The target was an archaeal thioredoxin, or possibly one domain of it.

Target sequence: MNLKQLLIVHKEKFRRKYINALAKANSLTPEQVHAEYKDTVEEYIQDKYMPVEQLTDRIIKTGRPVLLNIRRDRLRDDKCKLCEGNQPNIDEIAKKYQDRIEVIEVAEDRHEGGALYHIIFHEEAEEKKLPLVAVINKGSILKFWAGKTVEPAVIEMYIKKILS

Starting minibinder sequence: GKLSTEGMTPEEVDKLIAKVNKILAALLEKLAKSGKYTNEQIEIMAAVRLKDLMKKYGMTKKVKKQALREFLDLAHDRFNELAFQ

Here is the predicted structure of the unmutated complex.
Amino acid sequence: MNLKQLLIVHKEKFRRKYINALAKANSLTPEQVHAEYKDTVEEYIQDKYMPVEQLTDRIIKTGRPVLLNIRRDRLRDDKCKLCEGNQPNIDEIAKKYQDRIEVIEVAEDRHEGGALYHIIFHEEAEEKKLPLVAVINKGSILKFWAGKTVEPAVIEMYIKKILS
Amino acid sequence: GKLSTEGMTPEEVDKLIAKVNKILAALLEKLAKSGKYTNEQIEIMAAVRLKDLMKKYGMTKKVKKQALREFLDLAHDRFNELAFQ
């Protein structure tokens, strides 16, 4: 699974839906919307996706394996129990590997964090499954887990594959 | 008469965006309570309304960017609240 391609597909799918919505709202064909509303559509898309594109670029451009931890913001009063329960597992790996990996924590509560969650976990589910933990190498997702705690030894299996 | 954000202070811009966001929050809630639309459809319909409000108030590029960023966070927060009920 290539993270950049998943983002491109998600962005193009949203663009088509936005064009279709404008077509319906204005009694136009999608082609007429494209011709008349091109700047409006592109401005919205650029601003909607710029934060998650920047986050994705950071993940891709690191020269190290990435351990991605998408979780509810630590500062919220309504804690995500699974996020809290899994944090020691993430912290253990961070301590063990130090500068050999990059640990990236993302608040799902932020727009770009929610977008990244849906780009990776693209199956429709009735409830969000947090935390989402992923091992990523040069933009390729080797494995992710959603909605559960993950033992450090399990995470390490994938990190060791990259580092070996 | 045309409305414009040209020359507005940052405080005046913030108050206008808060007013716009209040209108959009009410629209998001109304559409969600109808039960007819997905969250993505609701976001898009509200984004069309945001475009109309940007035009109504003659928003400059800078103000449009601020308003859009705040709208994206607003929509995300409200959809998360509904998903965790």
């Amino acid at each position: 699974m290539n993270l950049k391609q998943l983002l491109i597909v998600h962005k193009e799918k949203f663009r088509r839906k936005y064009i279709n919505a404008l077509a319906k709202a204005n009694s136009l064909t999608p082609e007429q919307v494209h011709a008349e509303y091109k700047d409006t559509v592109e401005e919205y898309i650029q601003d909607k996706y710029m934060p998650v594109e920047q986050l994705t670029d950071r993940i891709i451009k690191t020269g190290r394996p990435v351990l991605l931890n998408i979780r509810r913001d630590r500062l919220r009063d309504d804690k995500c129990k699974l996020c809290e329960g899994n944090q020691p597992n993430i912290d253990e790996i961070a301590k063990k590997y130090q500068d050999r990996i990059e640990v990236i924590e993302v608040a799902e509560d932020r727009h770009e964090g929610g977008a990244l969650y849906h780009i990776i976990f693209h199956e429709e589910a009735e409830e969000k499954k947090l935390p989402l933990v992923a091992v990523i190498n040069k933009g390729s997702i080797l494995k992710f887990w959603a909605g559960k705690t993950v033992e450090p030894a399990v995470i390490e299996m994938y990190i060791k594959k990259i580092l070996s | 008469g045309k409305l414009s954000t040209e020359g507005m202070t940052p405080e005046e811009v913030d108050k206008l965006i808060a007013k716009v966001n209040k209108i959009l929050a009410a629209l998001l809630e109304k559409l969600a309570k109808s039960g007819k639309y997905t969250n993505e459809q609701i976001e898009i319909m509200a984004a069309v309304r945001l475009k109309d409000l940007m035009k109504k108030y003659g928003m400059t590029k800078k103000v449009k960017k601020q308003a859009l960023r705040e709208f994206l966070d607003l929509a995300h927060d409200r959809f998360n609240e509904l998903a965790f009920q």

Nothing was measured in a lab: every structure and every outcome here came from computational prediction.

## Round 1: Positions 43 and 44

Glu43→Asn + Ile44→Lys, in the binder's second helix, was computed to be unfavorable. Glu43 had rested against the target's Phe14, hydrogen-bonded to its Tyr44 and formed a salt bridge with its Lys48. Ile44 had nestled among the target's Phe14, Tyr18 and Ala21.

The variant could not be placed reliably. Losing a charge pair and pushing lysine into a nonpolar patch were both plausible causes. The starting design remained the parent sequence.

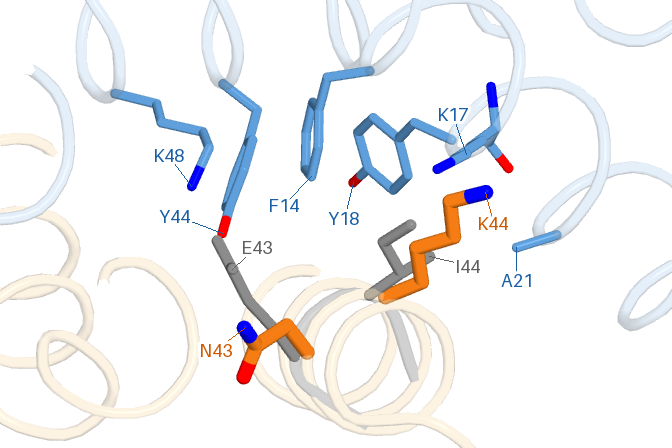
Glu43→Asn + Ile44→Lys, with old side chains in gray, new ones in orange, and target residues including Phe14, Tyr18, Tyr44 and Lys48 in blue. The close-ups each come from a single predicted structure, whose polar contacts are dashed; the text goes by what most predictions agree on, which may be fewer bonds.

## Round 2: Position 84

Phe84→Asp, near the end of the binder's third helix, left the modelled interface about as good as before. Phenylalanine had only grazed the target's Arg72. Aspartate formed a salt bridge with the target's Arg76 but also sat near its Asp78, so attraction and repulsion may have cancelled. The mutation was not kept.

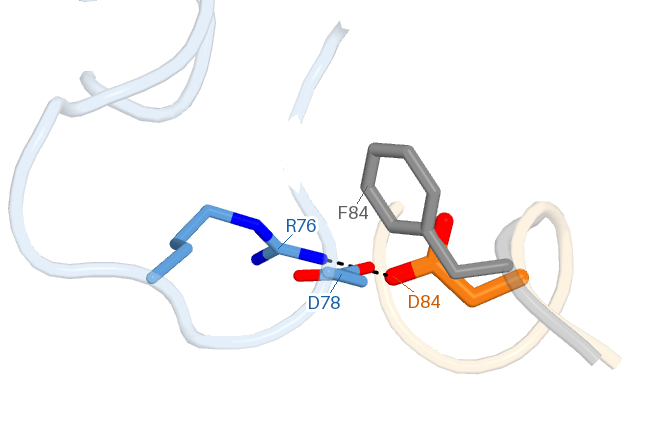
Phe84→Asp beside the target's Arg76 and Asp78.

## Round 3: Position 84 again

The binder mutation Phe84→Trp was predicted to diminish binding. Where phenylalanine had brushed the target's Arg72, tryptophan left the model without a trustworthy arrangement of the two chains. Perhaps the double ring was too bulky for this spot, though no contacts were available to confirm that. The parent sequence stood.

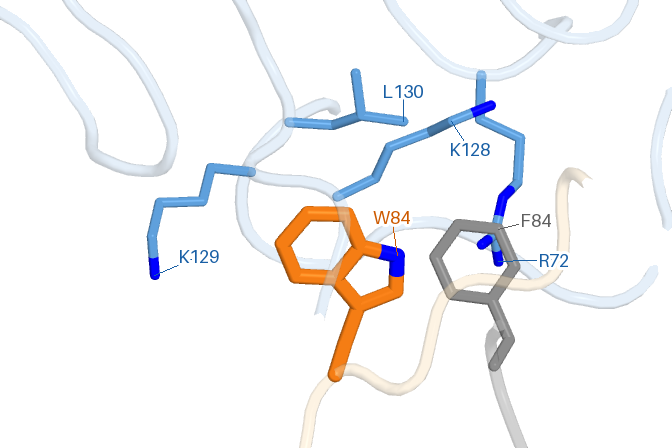
Phe84→Trp, overlaid on the parent's pose near the target's Arg72, Lys128, Lys129 and Leu130.

## Round 4: Position 47

Back in the binder's second helix, Ala47→Met was expected to hurt. Alanine had tucked its methyl group against the target's Tyr44, and with methionine the binder's placement became uncertain. A small side chain lets helices approach closely, and there was probably too little room for a long one. Alanine stayed.

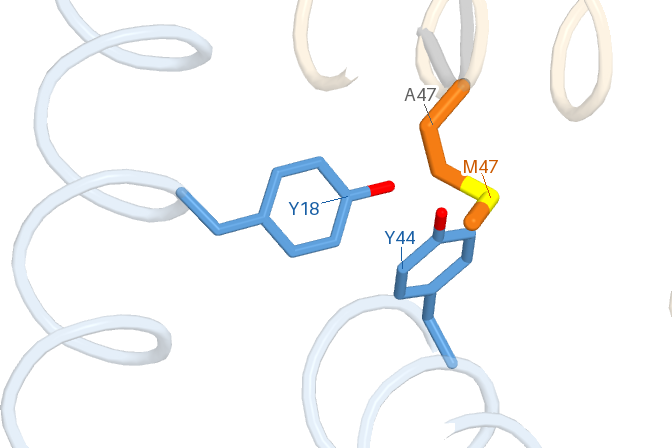
Ala47→Met, overlaid on the parent's pose beside the target's Tyr18 and Tyr44.

## Round 5: Positions 40 and 72

With Glu40→Phe + Leu72→Gln, the modelled interface deteriorated sharply. On the binder's second helix, Glu40 had touched the target's Phe14 and paired with its Lys17. On the third, Leu72 had leaned on the target's Lys48 and His111.

No dependable complex emerged. The pair removed a salt bridge from one helix and made a greasy contact polar on the other, and either could have mattered. Both mutations were dropped.

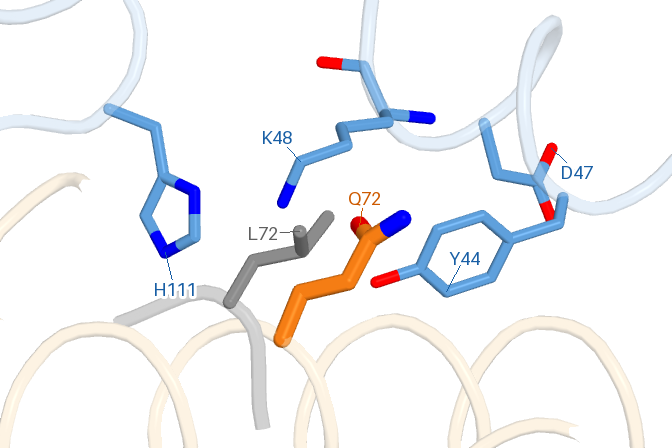
Leu72→Gln among the target's Tyr44, Asp47, Lys48 and His111.

## Round 6: Positions 65 and 84

Lys65→Arg + Phe84→Tyr, both in the binder's third helix, was predicted to boost binding. Arginine, like lysine before it, only skimmed the target's Asp47. Position 84 changed more visibly: a glancing contact with the target's Arg72 became packing against its Arg72, Arg76 and Leu130, plus a hydrogen bond to its Glu108. Elsewhere, binder Ile44 lost contact with target Ala21.

Tyrosine offers a flat face to arginines and a hydroxyl to a carboxylate, which seemed to suit this patch. Still, this round could not divide the credit, and both mutations entered the parent sequence.

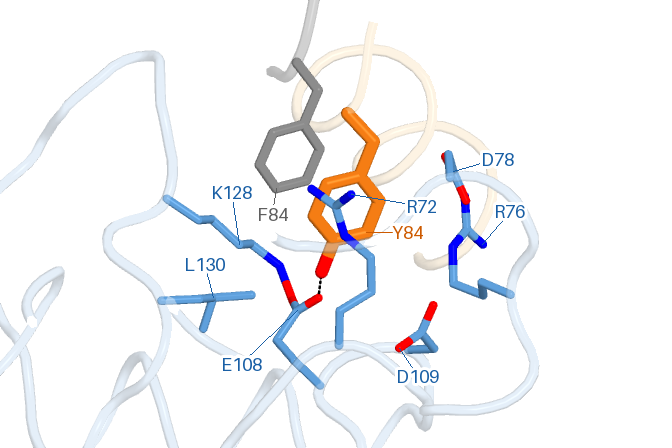
Phe84→Tyr with target residues including Arg72, Arg76, Glu108 and Leu130.

## Round 7: Position 65

Arg65→Tyr was computed to be unfavorable against this new parent sequence. The binder traded a faint contact with the target's Asp47 for packing against its Met50, and shifted position. Binder Arg69 and Asp73 gained salt bridges to target Glu112 and Arg110, respectively, but Arg69 also approached that positively charged Arg110.

Meanwhile, binder Glu40 and Ile44 came away from target Phe14, and Ile44 from target Lys17. The shift apparently cost more than it brought, and arginine was retained.

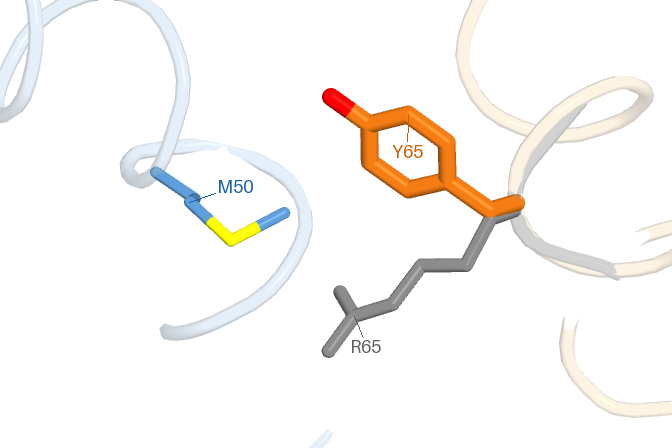
Arg65→Tyr next to the target's Met50.

## Round 8: Position 3

Leu3→Phe was computed to be roughly neutral. This position lay in a loop near the binder's amino terminus, where neither side chain made lasting contact with the target. A larger hydrophobic group presumably had nothing there to engage, so the parent sequence was unchanged.

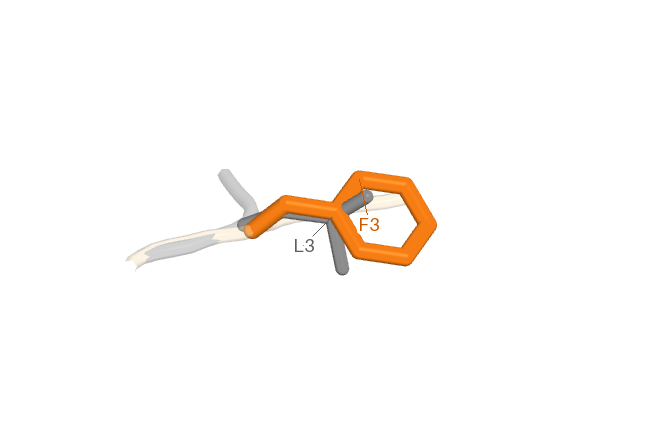
Leu3→Phe, with no target residue near enough to be drawn.

## Round 9: Position 80

With Asn80→Val, in the binder's third helix, the modelled interface improved. Asparagine had hydrogen-bonded to the target's Glu108 and Lys128, whereas valine sat against its Asp109.

The neighbors adjusted too. Binder Leu68 reached target Glu43, binder Asp73 hydrogen-bonded to target His111, and binder Tyr84 gained packing on target Glu108 while leaving Leu130. Binder His76 lost its hydrogen bond to the backbone of target Glu108. Exposed hydrogen bonds compete with water, so giving some up for a closer fit may have paid off. Val80 was carried forward.

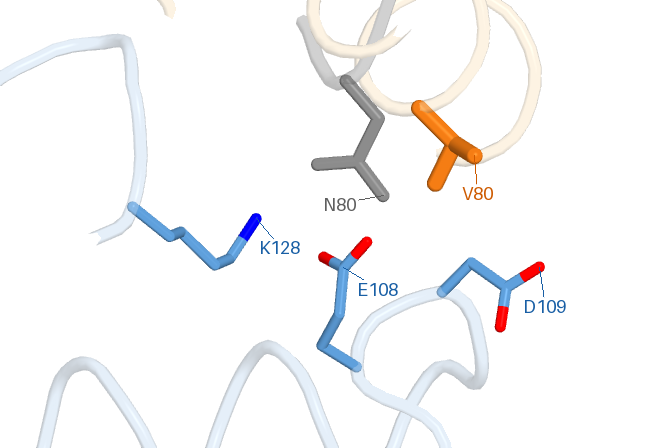
Asn80→Val facing the target's Glu108, Asp109 and Lys128.

## Round 10: Positions 43 and 48

Glu43→Asp + Val48→Leu, in the binder's second helix, was expected to hurt badly. Glu43 had engaged the target's Phe14, Tyr44 and Lys48, while Val48 had fitted against its Ala21 and Leu22. The model found no convincing way to dock the variant.

Each mutation preserved chemical character but changed length. Aspartate may have fallen short of its partners, leucine may have crowded its own, or both. Neither was kept.

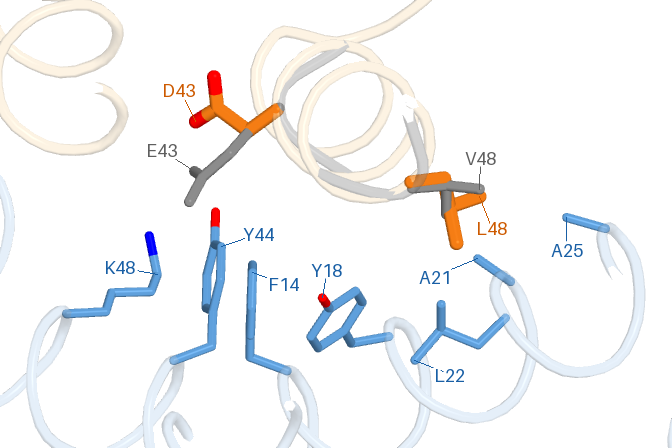
Glu43→Asp + Val48→Leu, overlaid on the parent's pose with target residues including Phe14, Ala21, Leu22, Tyr44 and Lys48.

## Round 11: Positions 65 and 71

Arg65→Leu + Phe71→Tyr, in the binder's third helix, was predicted to diminish binding greatly. By now, Arg65 lay against the target's Glu43 and formed a salt bridge with its Asp47, and Phe71 rested on its Tyr44.

The variant's placement was unreliable. Leucine could not pair with an acid, and tyrosine may have brought a hydroxyl into a spot with no partner for it. Their effects could not be separated, and the parent sequence stood.

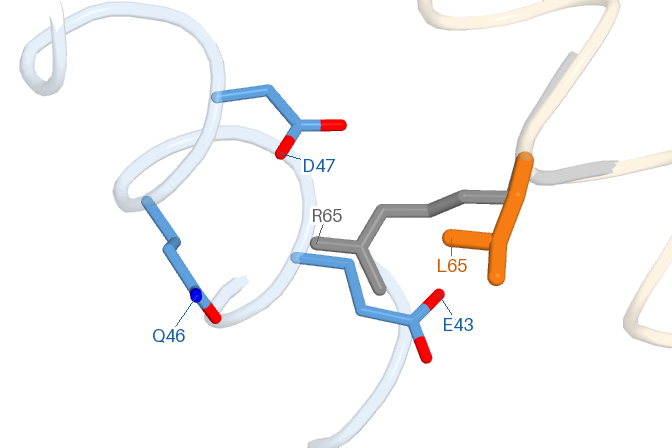
Arg65→Leu, overlaid on the parent's pose near the target's Glu43, Gln46 and Asp47.

## Round 12: Position 37

Tyr37→Phe, in a binder loop, was computed to be unfavorable. Tyrosine had made marginal contact with the target's Glu126, and phenylalanine made none that persisted, while binder Arg69 gained packing against target Asp47. These small changes did not explain the result. The binder kept its tyrosine.

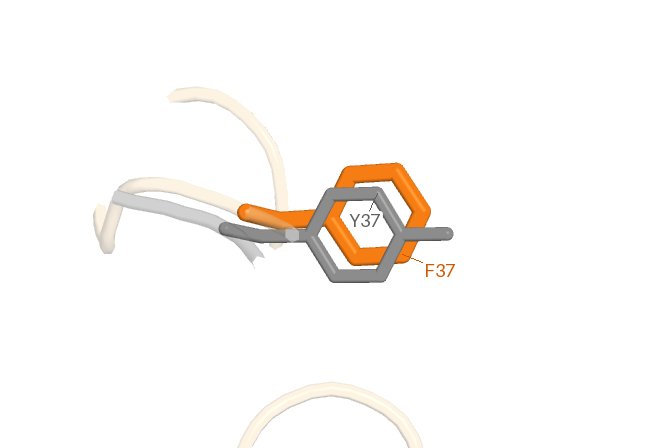
The binder's Tyr37→Phe, with no target residue close enough to show.

## Round 13: Position 65 again

When Arg65→Lys restored the binder's starting residue, the modelled interface deteriorated markedly. Arginine had spanned the target's Glu43 and Asp47. Lysine kept the salt bridge to Asp47 but packed only against that residue, and binder Tyr84 lost contact with target Asp109.

Positive charge alone was evidently not enough. Arginine's broad guanidinium group may have been better at covering two acids a helical turn apart. This round isolated its value in the current parent sequence, and it stayed.

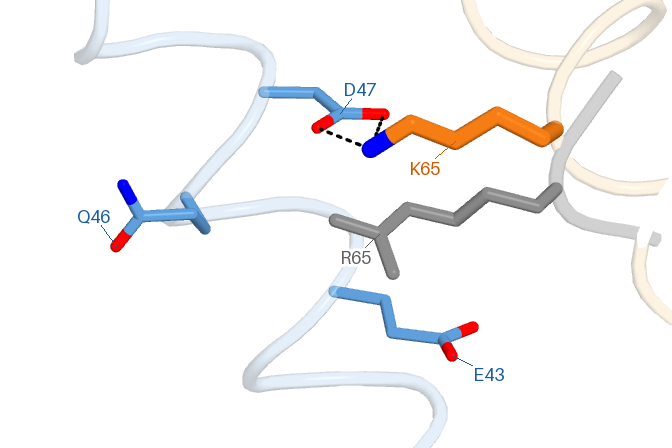
Arg65→Lys opposite the target's Glu43, Gln46 and Asp47.

## Round 14: Positions 40 and 71

Glu40→Arg + Phe71→Asn was expected to hurt severely. Binder Glu40 had touched target Phe14 and paired with target Lys17, although it also lay near the negative target Glu124. Binder Phe71 had packed against target Tyr44.

No credible complex was obtained. Reversing the charge could have repelled Lys17, and asparagine took away a broad aromatic surface, but neither could be blamed alone. Both were discarded.

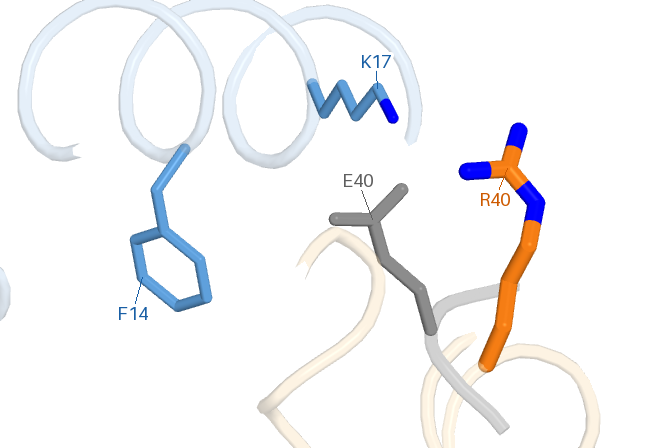
Glu40→Arg beside the target's Phe14 and Lys17.

## Round 15: Position 51

Lys51→Val, in the binder's second helix, was predicted to boost binding greatly. Lysine had lain against the target's Leu22, Tyr37 and Thr40 without a salt bridge. Valine kept the first two contacts. In addition, binder Lys55 gained a hydrogen bond to target Tyr37, and binder Arg69 settled against target Asp47.

This largely nonpolar patch probably preferred a compact hydrocarbon to a charged group that had to be partly withdrawn from water. Val51 joined the parent sequence.

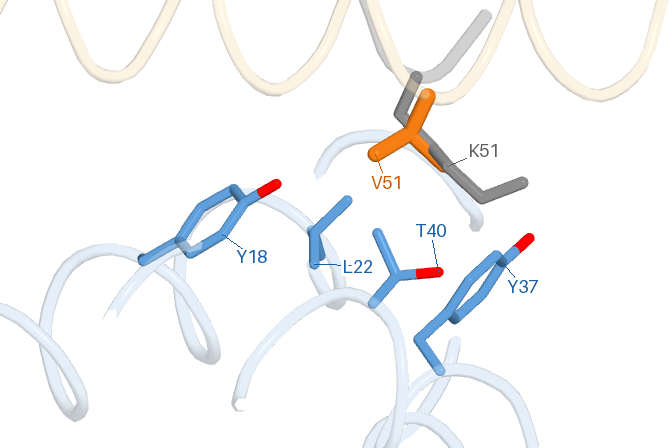
Lys51→Val among the target's Tyr18, Leu22, Tyr37 and Thr40.

## Round 16: Position 69

Arg69→His, in the binder's third helix, was expected to make little difference. Arginine's packing and salt bridge with target Asp47 disappeared, and histidine found no stable partner. Binder Arg65 also lost a salt bridge to target Glu43, while binder Val48 gained contact with target Tyr18. Either those charge pairs contributed little or the new packing compensated. Arg69 was retained.

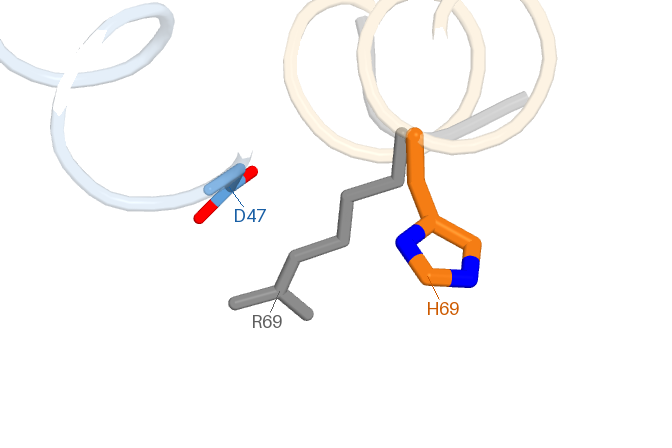
Arg69→His near the target's Asp47.

## Round 17: Positions 39 and 55

Asn39→Tyr + Lys55→Val, at opposite ends of the binder's second helix, left predicted binding essentially unchanged. Tyrosine packed against target Glu126, which asparagine had scarcely reached. Valine gave up lysine's packing and hydrogen bond with target Tyr37.

Between them, target Tyr18 gained a hydrogen bond to the backbone of binder Ala47 and contact with binder Val48. Gains and losses may have balanced, and the pair was not adopted.

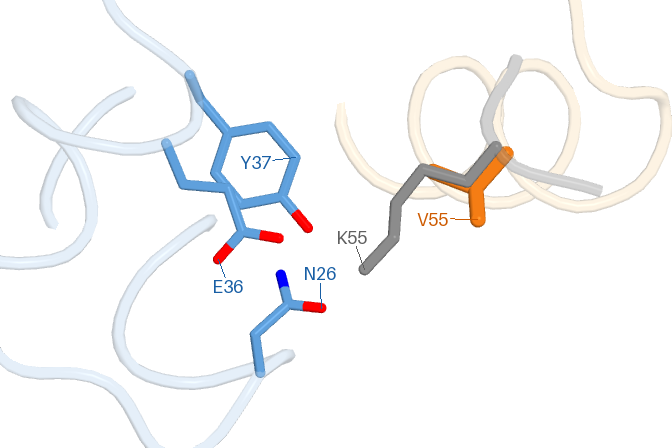
Lys55→Val near the target's Asn26, Glu36 and Tyr37.

## Round 18: Position 43

The binder mutation Glu43→Ile was computed to be strongly unfavorable. Glutamate had combined packing against target Phe14, a hydrogen bond to target Tyr44 and a salt bridge to target Lys48. Isoleucine managed only a light touch on Tyr44.

Binder Leu68 and Arg69 also lost packing against target Asp47, and new contacts with the target's Lys17 and Tyr18 did not make up the difference. Consistent with the paired asparagine and aspartate variants, the site appeared to need both glutamate's charge and its reach. Glutamate stayed.

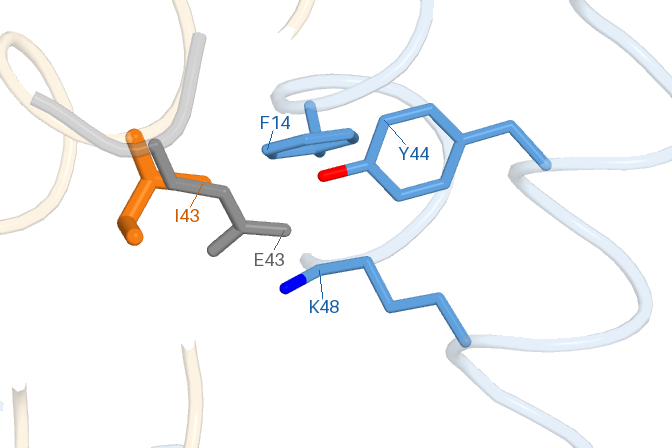
Glu43→Ile with the target's Phe14, Tyr44 and Lys48.

## What the predictions favored

The best design in the series was the parent sequence from round 15, carrying Lys51→Val + Lys65→Arg + Asn80→Val + Phe84→Tyr. Its interface was modelled with confidence and computed to be far more favorable than that of the starting design.

Its sequence: GKLSTEGMTPEEVDKLIAKVNKILAALLEKLAKSGKYTNEQIEIMAAVRLVDLMKKYGMTKKVKRQALREFLDLAHDRFVELAYQ

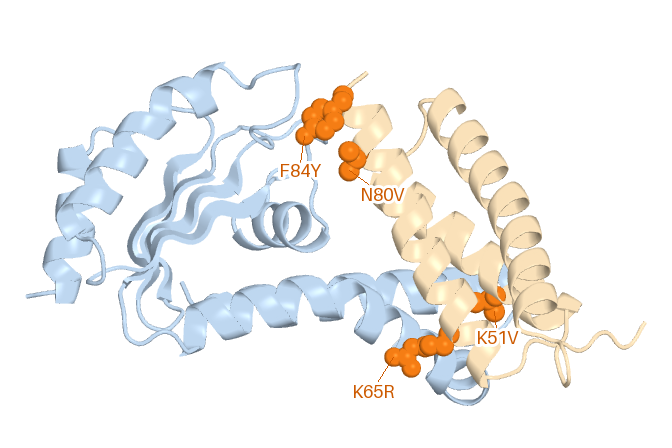
The whole final complex, with the target in pale blue, the binder in pale orange and side chains that differ from the start as orange spheres.

Two binder helices carried the interface. On the second helix, the predictions favored modestly sized nonpolar side chains, Ile44, Ala47, Val48 and Val51, across the target's Phe14, Tyr18, Ala21, Leu22, Tyr37 and Tyr44. Beside them, binder Glu40 and Glu43 met the target's Lys17 and Lys48. The clearest evidence supported glutamate at 43 and valine at 51.

On the third helix, the predictions favored arginine at 65, facing the target's Glu43 and Asp47, and valine at 80, against its Asp109. The binder's hydrophobic Leu68, Phe71 and Leu72 surrounded target Tyr44, while its polar Asp73 and His76 met target His111. Tyrosine at 84 joined the target's Arg72, Arg76 and Glu108, though its benefit was never isolated.

The predictions argued against methionine at binder position 47, tryptophan at 84, phenylalanine at 37, and every tested replacement of the binder's Glu43 or Arg65. Paired mutations also suggested, less directly, avoiding added polarity at binder positions 44, 71 and 72, extra length at 48, and loss of the negative charge at 40.